The target was an MmcQ/YjbR family DNA-binding protein from an Oscillospiraceae bacterium. The site was a mostly helical surface with a few loop residues, and the binder was a nanobody (VHH).

Target sequence: MTREELEIMILDRYGVRADYPFEDDLETGVFRHTGTGKWFALAMNINAQKLGKCEKMQTSVVNLKCAPEIIESLVGKEPGIYRAYHMNKLHWLTAVLSECTSDILSWLLDISYDLTRGKKKGLSH

Starting nanobody: QVQLQESGGGLVQAGGSLRLSCAASGSIFSRNAMGWYRQAPGKEREFVAGIFWPGVTVYADSVKGRFTISRDNAKNTVYLQMNSLKPEDTAVYYCAVILSAVSFTSFYRGSKDDYWGQGTQVTVSS

Computed backbone of the complex, before any changes:
């Protein structure tokens, strides 16, 4: 999917639009819980080489919070899932939007949203 | 009304195999995580195996390498293949839909709000 399709999906599912807190990078969008302001998704364009790819091309990604054991089970097995760029690699993953299905992305978004929601019954961390 | 139905239990000799099945309604199966639990007489219910929607699996240490959980999302069914069965595996086995599963530990803290089957007896004789 594209960056725009991701933004529409997040708006439809959670009622959240990106904000742009980085003065030096106006294209990096942060999606936050209403009320608490905690990040559950970080959308950006990165050089594919940052993910260990050979090509020097820009790719659209989203960083999502995820349990360490789930991350370990996906990386190298599920297309488009990588250890986090610019985030804690133990608790975050990087998903390449063009390589992931919308079903996988929506499932990972739900996990990140639930993990970052303070008073939910789900487990944090 | 029954939302989850286990089948495939029975009597088997030690070293043998059984395959448990659990059929769920499509609405409760959906993209939820599925789990197998067991309860031996006089003991607390314990986690056996779990599976997230895309096929990521979790096992209790006591069954790793012997049991395999799988799911068929088209049939709204989860399976437990039990090999190399031991007398200590004797229990009633329960299928569950685990709501809000976000980590491996989500399976260990099953909730009243999750959906539970009626159970199927597995008896392993020596």
């Amino acid at each position: 999917m594209t960056r725009e399709e991701l933004e529409i999906m997040i708006l439809d599912r959670y009622g959240v639009r990106a904000d742009y807190p980085f003065e030096d990078d106006l294209e990096t969008g942060v999606f936050r819980h209403t009320g608490t302001g905690k990040w559950f998704a970080l959308a950006m364009n990165i050089n594919a080489q940052k993910l260990g790819k050979c090509e020097k091309m820009q790719t659209s990604v989203v960083n999502l919070k995820c349990a360490p054991e789930i991350i370990e089970s996906l990386v190298g097995k599920e297309p488009g899932i990588y250890r986090a760029y610019h985030m804690n690699k133990l608790h975050w993953l990087t998903a390449v939007l063009s390589e992931c299905t919308s079903d996988i992305l929506s499932w990972l978004l739900d996990i990140s949203y639930d993990l970052t929601r303070g008073k939910k019954k789900g487990l944090s961390h | 009304q029954v939302q989850l139905q286990e089948s495939g239990g029975g009597l088997v000799q030690a070293g043998g195999s059984l395959r448990l099945s659990c059929a769920a309604s499509g609405s409760i199966f959906s993209r939820n995580a599925m789990g197998w639990y067991r309860q031996a007489p006089g003991k607390e219910r314990e986690f056996v195996a779990g599976i997230f929607w895309p096929g990521v699996t979790v096992y209790a240490d006591s069954v790793k390498g012997r049991f395999t959980i799988s799911r068929d999302n088209a049939k709204n069914t989860v399976y437990l293949q039990m090999n190399s069965l031991k007398p200590e595996d004797t229990a009633v086995y329960y299928c569950a839909v685990i709501l809000s599963a976000v980590s491996f530990t989500s399976f260990y803290r099953g909730s009243k709000d999750d959906y539970w089957g009626q159970g199927t007896q597995v008896t392993v004789s020596s």

All structures and binding outcomes here were predicted, not measured. Residues are numbered sequentially along each chain, without an antibody numbering scheme.

In the starting model, the binder's CDR1 residue Arg31 reached target Asp103 and Ser106. In CDR2, Phe52, Trp53 and Pro54 gathered around target Trp107, while Val56 lay against target Ser73 and Leu74. CDR3 contributed Val102 and Phe104. Each variant was made from, and compared with, the best design up to that point, called the parent sequence.

## Variant 1: D113E

The predicted verdict on D113E was a roughly equivalent binder. Neither aspartate nor the longer glutamate kept a steady contact with the target from this CDR3 position, which probably explains why exchanging one acid for another mattered so little. The parent sequence was kept.

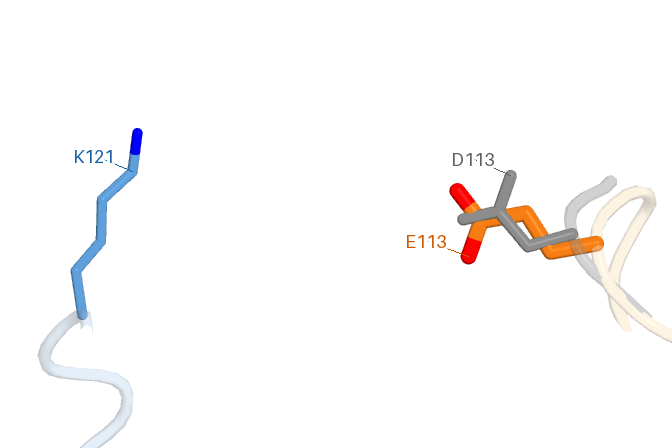
D113E near target Lys121, with the old side chain in gray, the new one in orange and the target in blue. These views use one predicted model apiece and draw its polar contacts as dashes; a bond that most other predictions lack is treated as absent in the text.

## Variant 2: S103N

S103N gave a much worse binder in the prediction. Ser103 in CDR3 had only grazed target Ala67 and Ile70, yet with asparagine there the nanobody could not be placed reliably. Such light contacts did not explain so large a loss. The mutation was dropped.

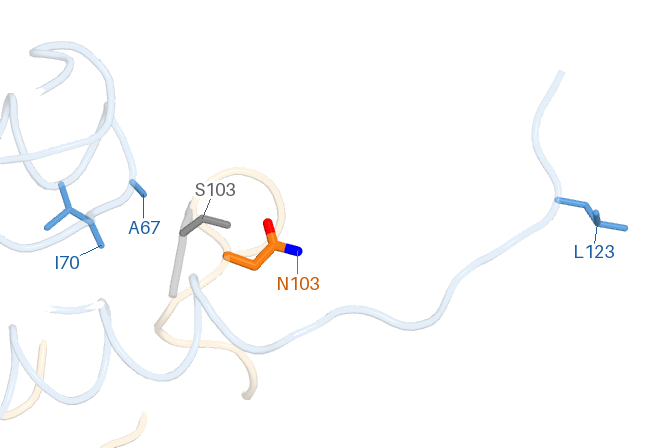
S103N with target Ala67, Ile70 and Leu123.

## Variant 3: R31S

The R31S variant was expected to bind far more weakly than the parent sequence. Arg31 had formed a salt bridge with target Asp103 and a hydrogen bond to target Ser106, and without it no convincing complex emerged. Serine has neither the charge nor the reach of arginine, so the missing salt bridge was a likely cause. Arg31 stayed.

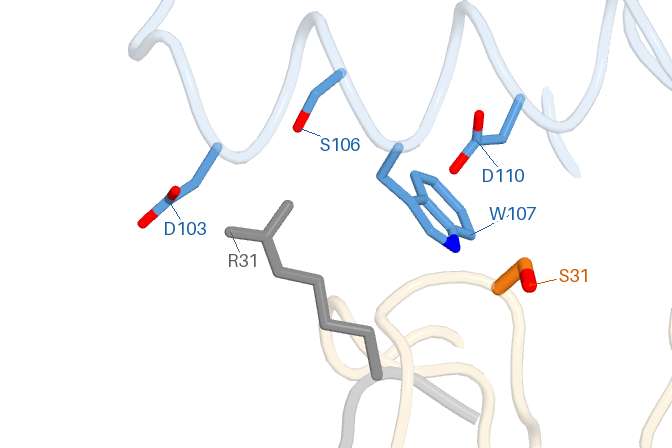
R31S laid onto the parent's pose, with target Asp103, Ser106, Trp107 and Asp110.

## Variant 4: V56E

For V56E, the computed verdict was a severely impaired binder. Val56 had rested against target Ser73 and Leu74, whereas the glutamate variant had no dependable binding position. Pressing a carboxylate against leucine would strip away water without offering a partner charge, a plausible reason for the loss. The variant was discarded.

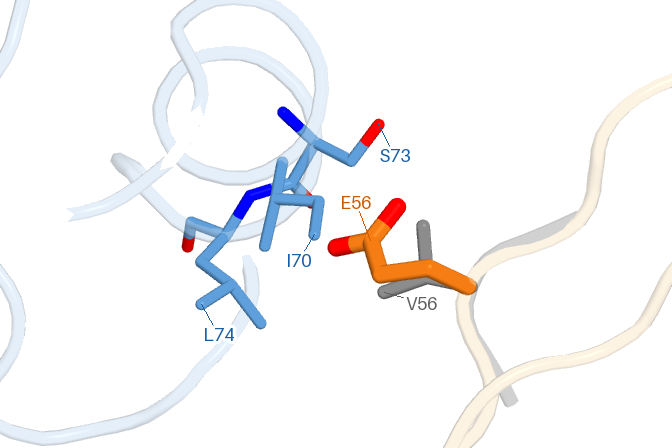
V56E superimposed on the parent's pose, with target Ile70, Ser73 and Leu74.

## Variant 5: W53F

W53F produced a far better predicted binder. Phenylalanine touched the same target residues as tryptophan had: Asp103, Ile104 and Trp107. Meanwhile, the binder's Arg31 traded its hydrogen bond to target Ser106 for a packing contact. The smaller, wholly nonpolar ring may have fitted this patch more comfortably, although the contacts alone did not account for the size of the gain. This variant became the parent sequence.

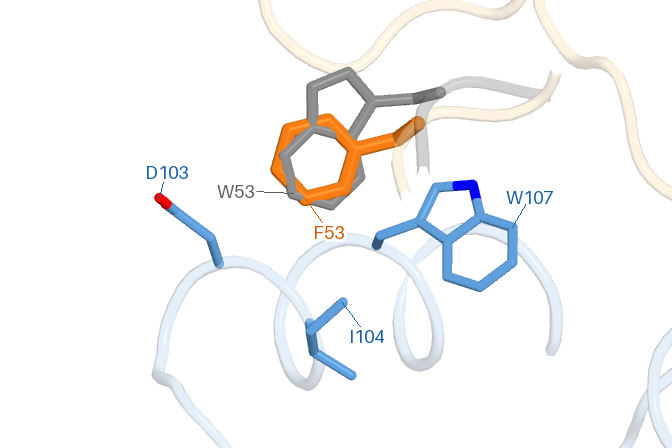
W53F with target Asp103, Ile104 and Trp107.

## Variant 6: F52I

With F52I, modelled binding was far weaker than that of the parent sequence. Phe52 had spanned target Ile70 and Trp107, linking two stretches of the site that are distant in sequence. With isoleucine, the complex could not be modelled with confidence. Both side chains are hydrophobic, so the ring's reach or flat face was probably what mattered. Phe52 was retained.

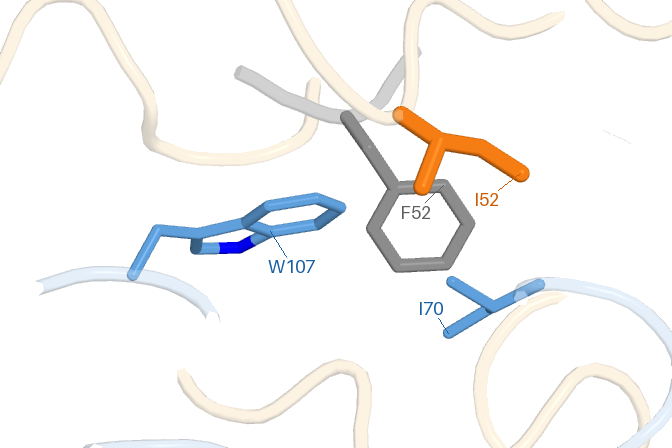
F52I with target Ile70 and Trp107.

## Variant 7: F53Y and A101I

The verdict predicted for F53Y with A101I was a greatly impaired binder. Tyr53 hydrogen-bonded to target Asp103 and lay against it, but lost phenylalanine's contacts with target Ile104 and Trp107. In CDR3, Ala101 had just brushed target Ile111, while Ile101 pressed against both Ile111 and Leu115. The nanobody also bound in a different pose. The added hydroxyl, the added bulk or both could have displaced it, and neither mutation was kept.

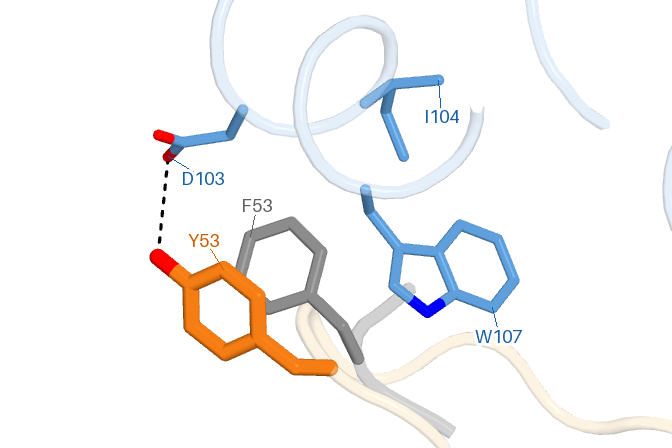
F53Y with target Asp103, Ile104 and Trp107.

## Variant 8: F104K

F104K made a worse binder in the model. Lysine preserved both the backbone hydrogen bond to target Glu69 and the packing against it, but lost phenylalanine's contact with target Ile70. A positive charge beside glutamate might look attractive, yet no salt bridge appeared, and covering the nonpolar isoleucine seemed to be worth more. Phe104 stayed.

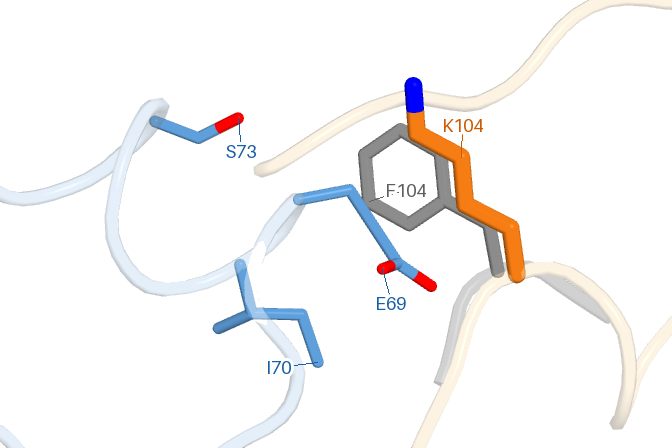
F104K with target Glu69, Ile70 and Ser73.

## Variant 9: V56A and S100D

The variant carrying V56A and S100D was predicted to bind much more weakly than the parent sequence. Alanine scarcely reached target Ser73, on which valine had rested. In CDR3, Ser100 had lightly touched target Asp114, and Asp100 now put a second negative charge beside it. The binder's Arg31 also lost its packing with target Ser106. Poorer packing and charge repulsion were both plausible causes, but could not be separated. Both mutations were dropped.

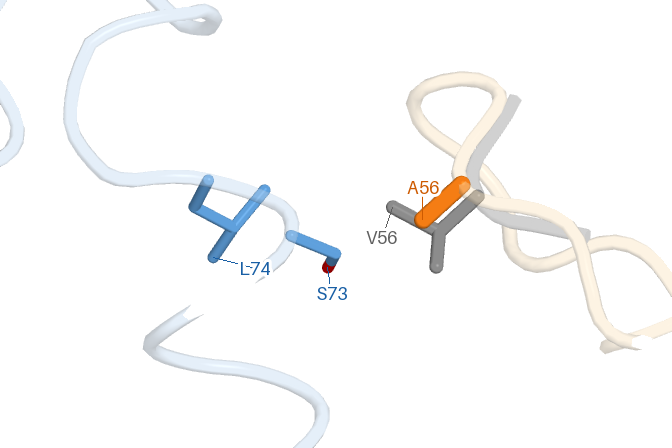
V56A with target Ser73 and Leu74.

## Variant 10: V56I

For V56I, the modelled verdict was an improved binder. In the parent sequence, Val56 packed only against target Ser73, whereas isoleucine reached Leu74 too. One extra carbon apparently extended the hydrophobic contact while preserving valine's branched shape. V56I was carried forward alongside W53F.

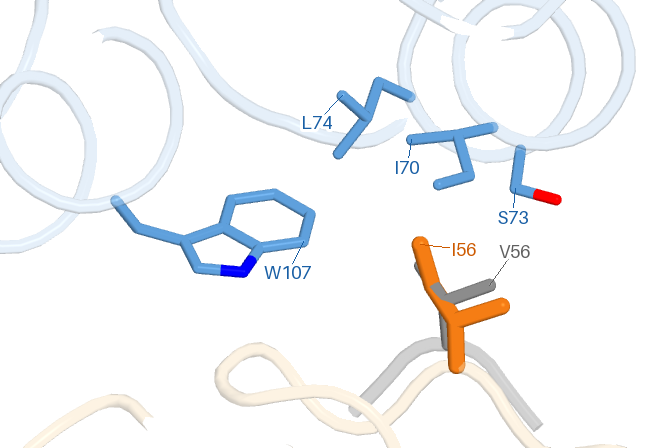
V56I with target Ile70, Ser73, Leu74 and Trp107.

## Variant 11: I56Y and S103G

I56Y with S103G yielded a far worse predicted binder. Tyr56 kept the contact with target Leu74, left Ser73, and gained packing with Trp107 and a hydrogen bond to Glu78. Gly103, like serine, only skimmed target Ala67, Glu69 and Ile70.

Elsewhere, the binder's Pro54 gained contact with target Ile104. Its Arg31 gained a hydrogen bond to target Ser106 but stopped packing against Asp103, Ser106 and Trp107. The bulky tyrosine may have shifted the interface, or glycine may have loosened CDR3. New hydrogen bonds were evidently no guarantee of improvement, and the parent sequence stood.

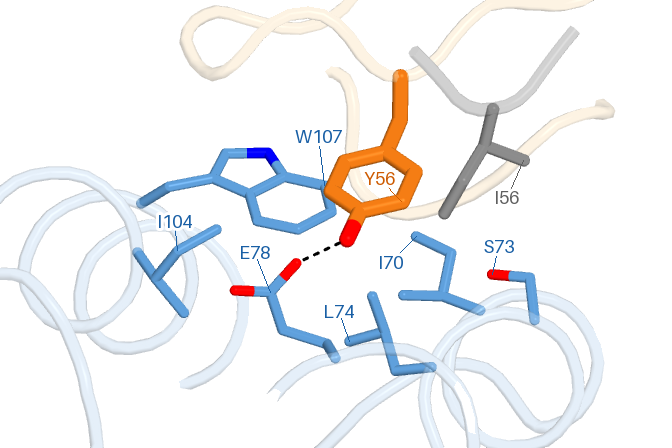
I56Y with target residues including Ser73, Leu74, Glu78 and Trp107.

## Variant 12: S100T

The S100T variant was computed to bind about as strongly as the parent sequence. In that parent, Ser100 hydrogen-bonded to target Asp114, and threonine packed against the same residue instead. This looked like an even trade between two small, neutral side chains, and the mutation was not adopted.

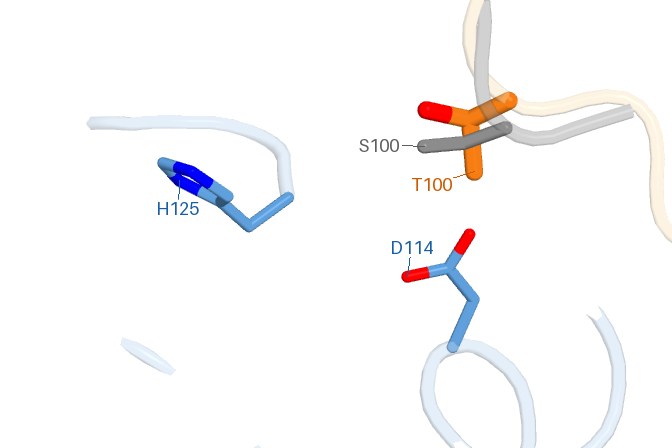
S100T with target Asp114 and His125.

## Variant 13: R31L and P54M

R31L with P54M was judged a heavily impaired binder in the prediction. Arg31, despite lying near the target's positively charged Arg13, had made its salt bridge and packed along target Asp103, Ser106 and Trp107. Leucine hardly met those three and could form no salt bridge. Met54 added target Glu78 and Ile104 to proline's contact with Trp107, but the binder's Phe53 lost its hold on Ile104. The result echoed R31S, although removing a rigid proline from CDR2 may also have contributed. Neither mutation was kept.

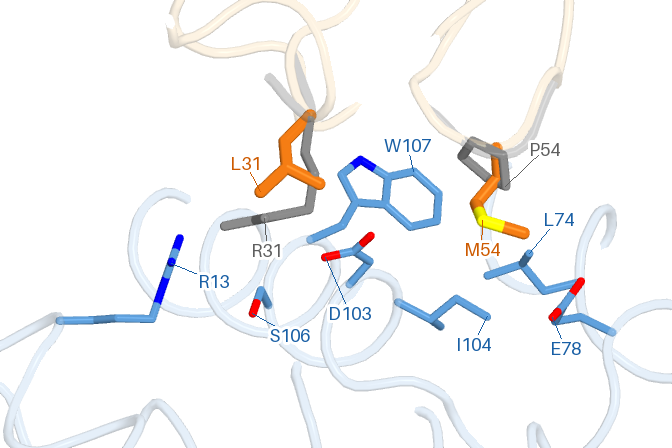
R31L and P54M with target residues including Arg13, Glu78, Asp103, Ile104, Ser106 and Trp107.

## Variant 14: I56Q and F104Y

Together, I56Q and F104Y gave a much worse modelled binder. Tyr104 kept phenylalanine's contacts with target Glu69 and Ile70, while Gln56 held target Leu74 and exchanged Ser73 for Trp107. As in variant 11, the binder's Pro54 gained target Ile104 and its Arg31 lost packing with target Asp103, Ser106 and Trp107. That shared pattern cast suspicion on replacing Ile56, without clearing F104Y. The variant was set aside.

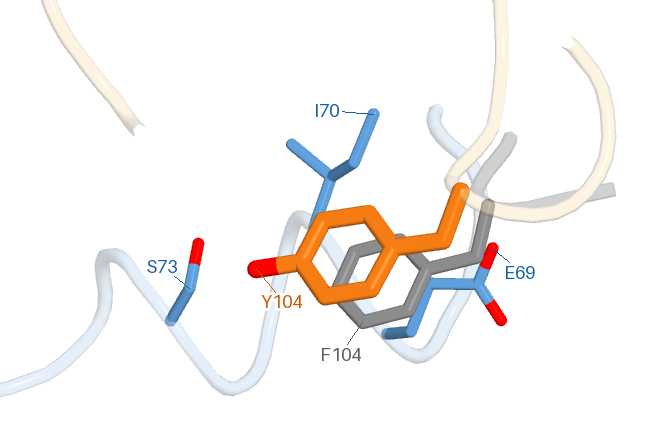
F104Y with target Glu69, Ile70 and Ser73.

## Variant 15: V102E

With V102E, binding was expected to be far weaker than that of the parent sequence. Val102 had sat against target Ile111 and Leu115. Glutamate kept only Leu115 and brought its charge close to target Asp114, while the binder's Phe104 lost its backbone hydrogen bond to target Glu69. An acid probably suited this spot poorly because the surface was nonpolar and bordered by another acid. Val102 was retained.

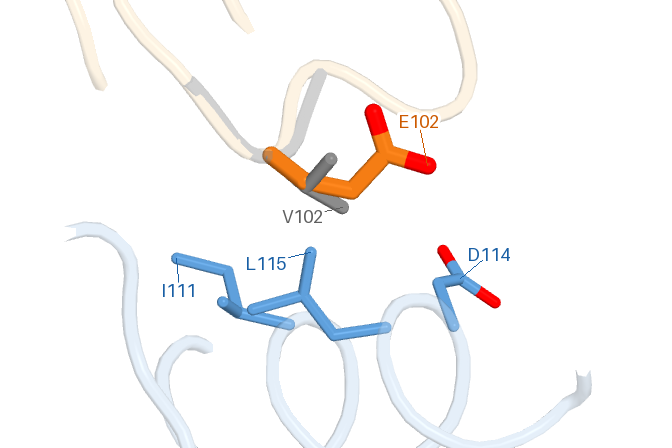
V102E with target Ile111, Asp114 and Leu115.

## Variant 16: S100R and S103R

The predicted verdict on S100R with S103R was an improved binder. Arg100 replaced serine's hydrogen bond to target Asp114 with packing, and also came near the like charge of target Arg117. Arg103 made only glancing contacts, adding target Leu115 to Ala67, Glu69 and Ile70. Positive charge may have complemented the target's Asp114 and Glu69, but neither arginine formed a salt bridge, so the contacts left the gain largely unexplained. Neither mutation could be credited alone, and both were kept.

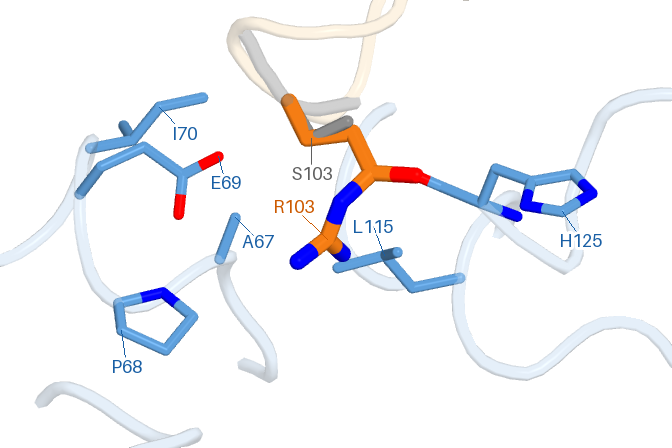
S103R with target residues including Ala67, Glu69, Ile70 and Leu115.

## The resulting design

The best design overall was variant 16, which carried W53F, V56I, S100R and S103R. It was predicted to be a far better binder than the starting nanobody, with a confidently modelled interface.

Final sequence: QVQLQESGGGLVQAGGSLRLSCAASGSIFSRNAMGWYRQAPGKEREFVAGIFFPGITVYADSVKGRFTISRDNAKNTVYLQMNSLKPEDTAVYYCAVILRAVRFTSFYRGSKDDYWGQGTQVTVSS

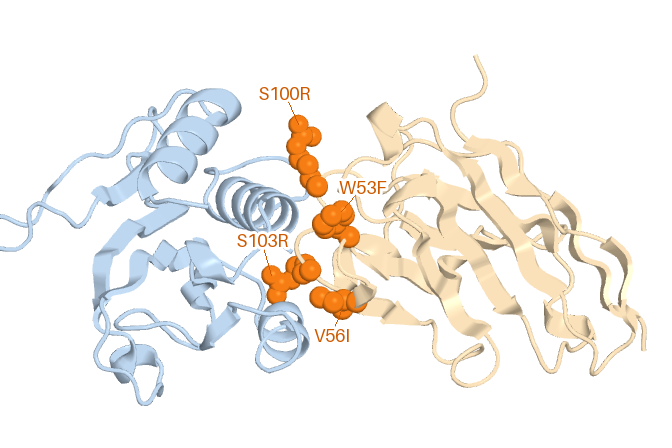
The final complex, with the target in pale blue, the binder in pale orange and the side chains that differ from the start as orange spheres.

## What the predictions favor

The predictions favor a closely fitted hydrophobic interface supported by a salt bridge from binder Arg31 to target Asp103. In CDR2, they favor phenylalanine at 52 across target Ile70 and Trp107, phenylalanine over tryptophan at 53 against target Ile104 and Trp107, and isoleucine at 56 against target Ser73 and Leu74. Binder Pro54 also rests on Trp107, though it was never changed alone.

In CDR3, they favor a nonpolar residue such as valine at 102 against target Ile111 and Leu115, and phenylalanine at 104 over target Glu69 and Ile70. Arginines at 100 and 103 are favored as a pair.

The clearest things to avoid in the binder are acids at 56 or 102, lysine at 104, asparagine at 103, and loss of Arg31 or the ring at 52. Tyrosine at 53, aspartate at 100, and alanine, glutamine or tyrosine at 56 also look unfavorable, with less certainty because each came with a second mutation.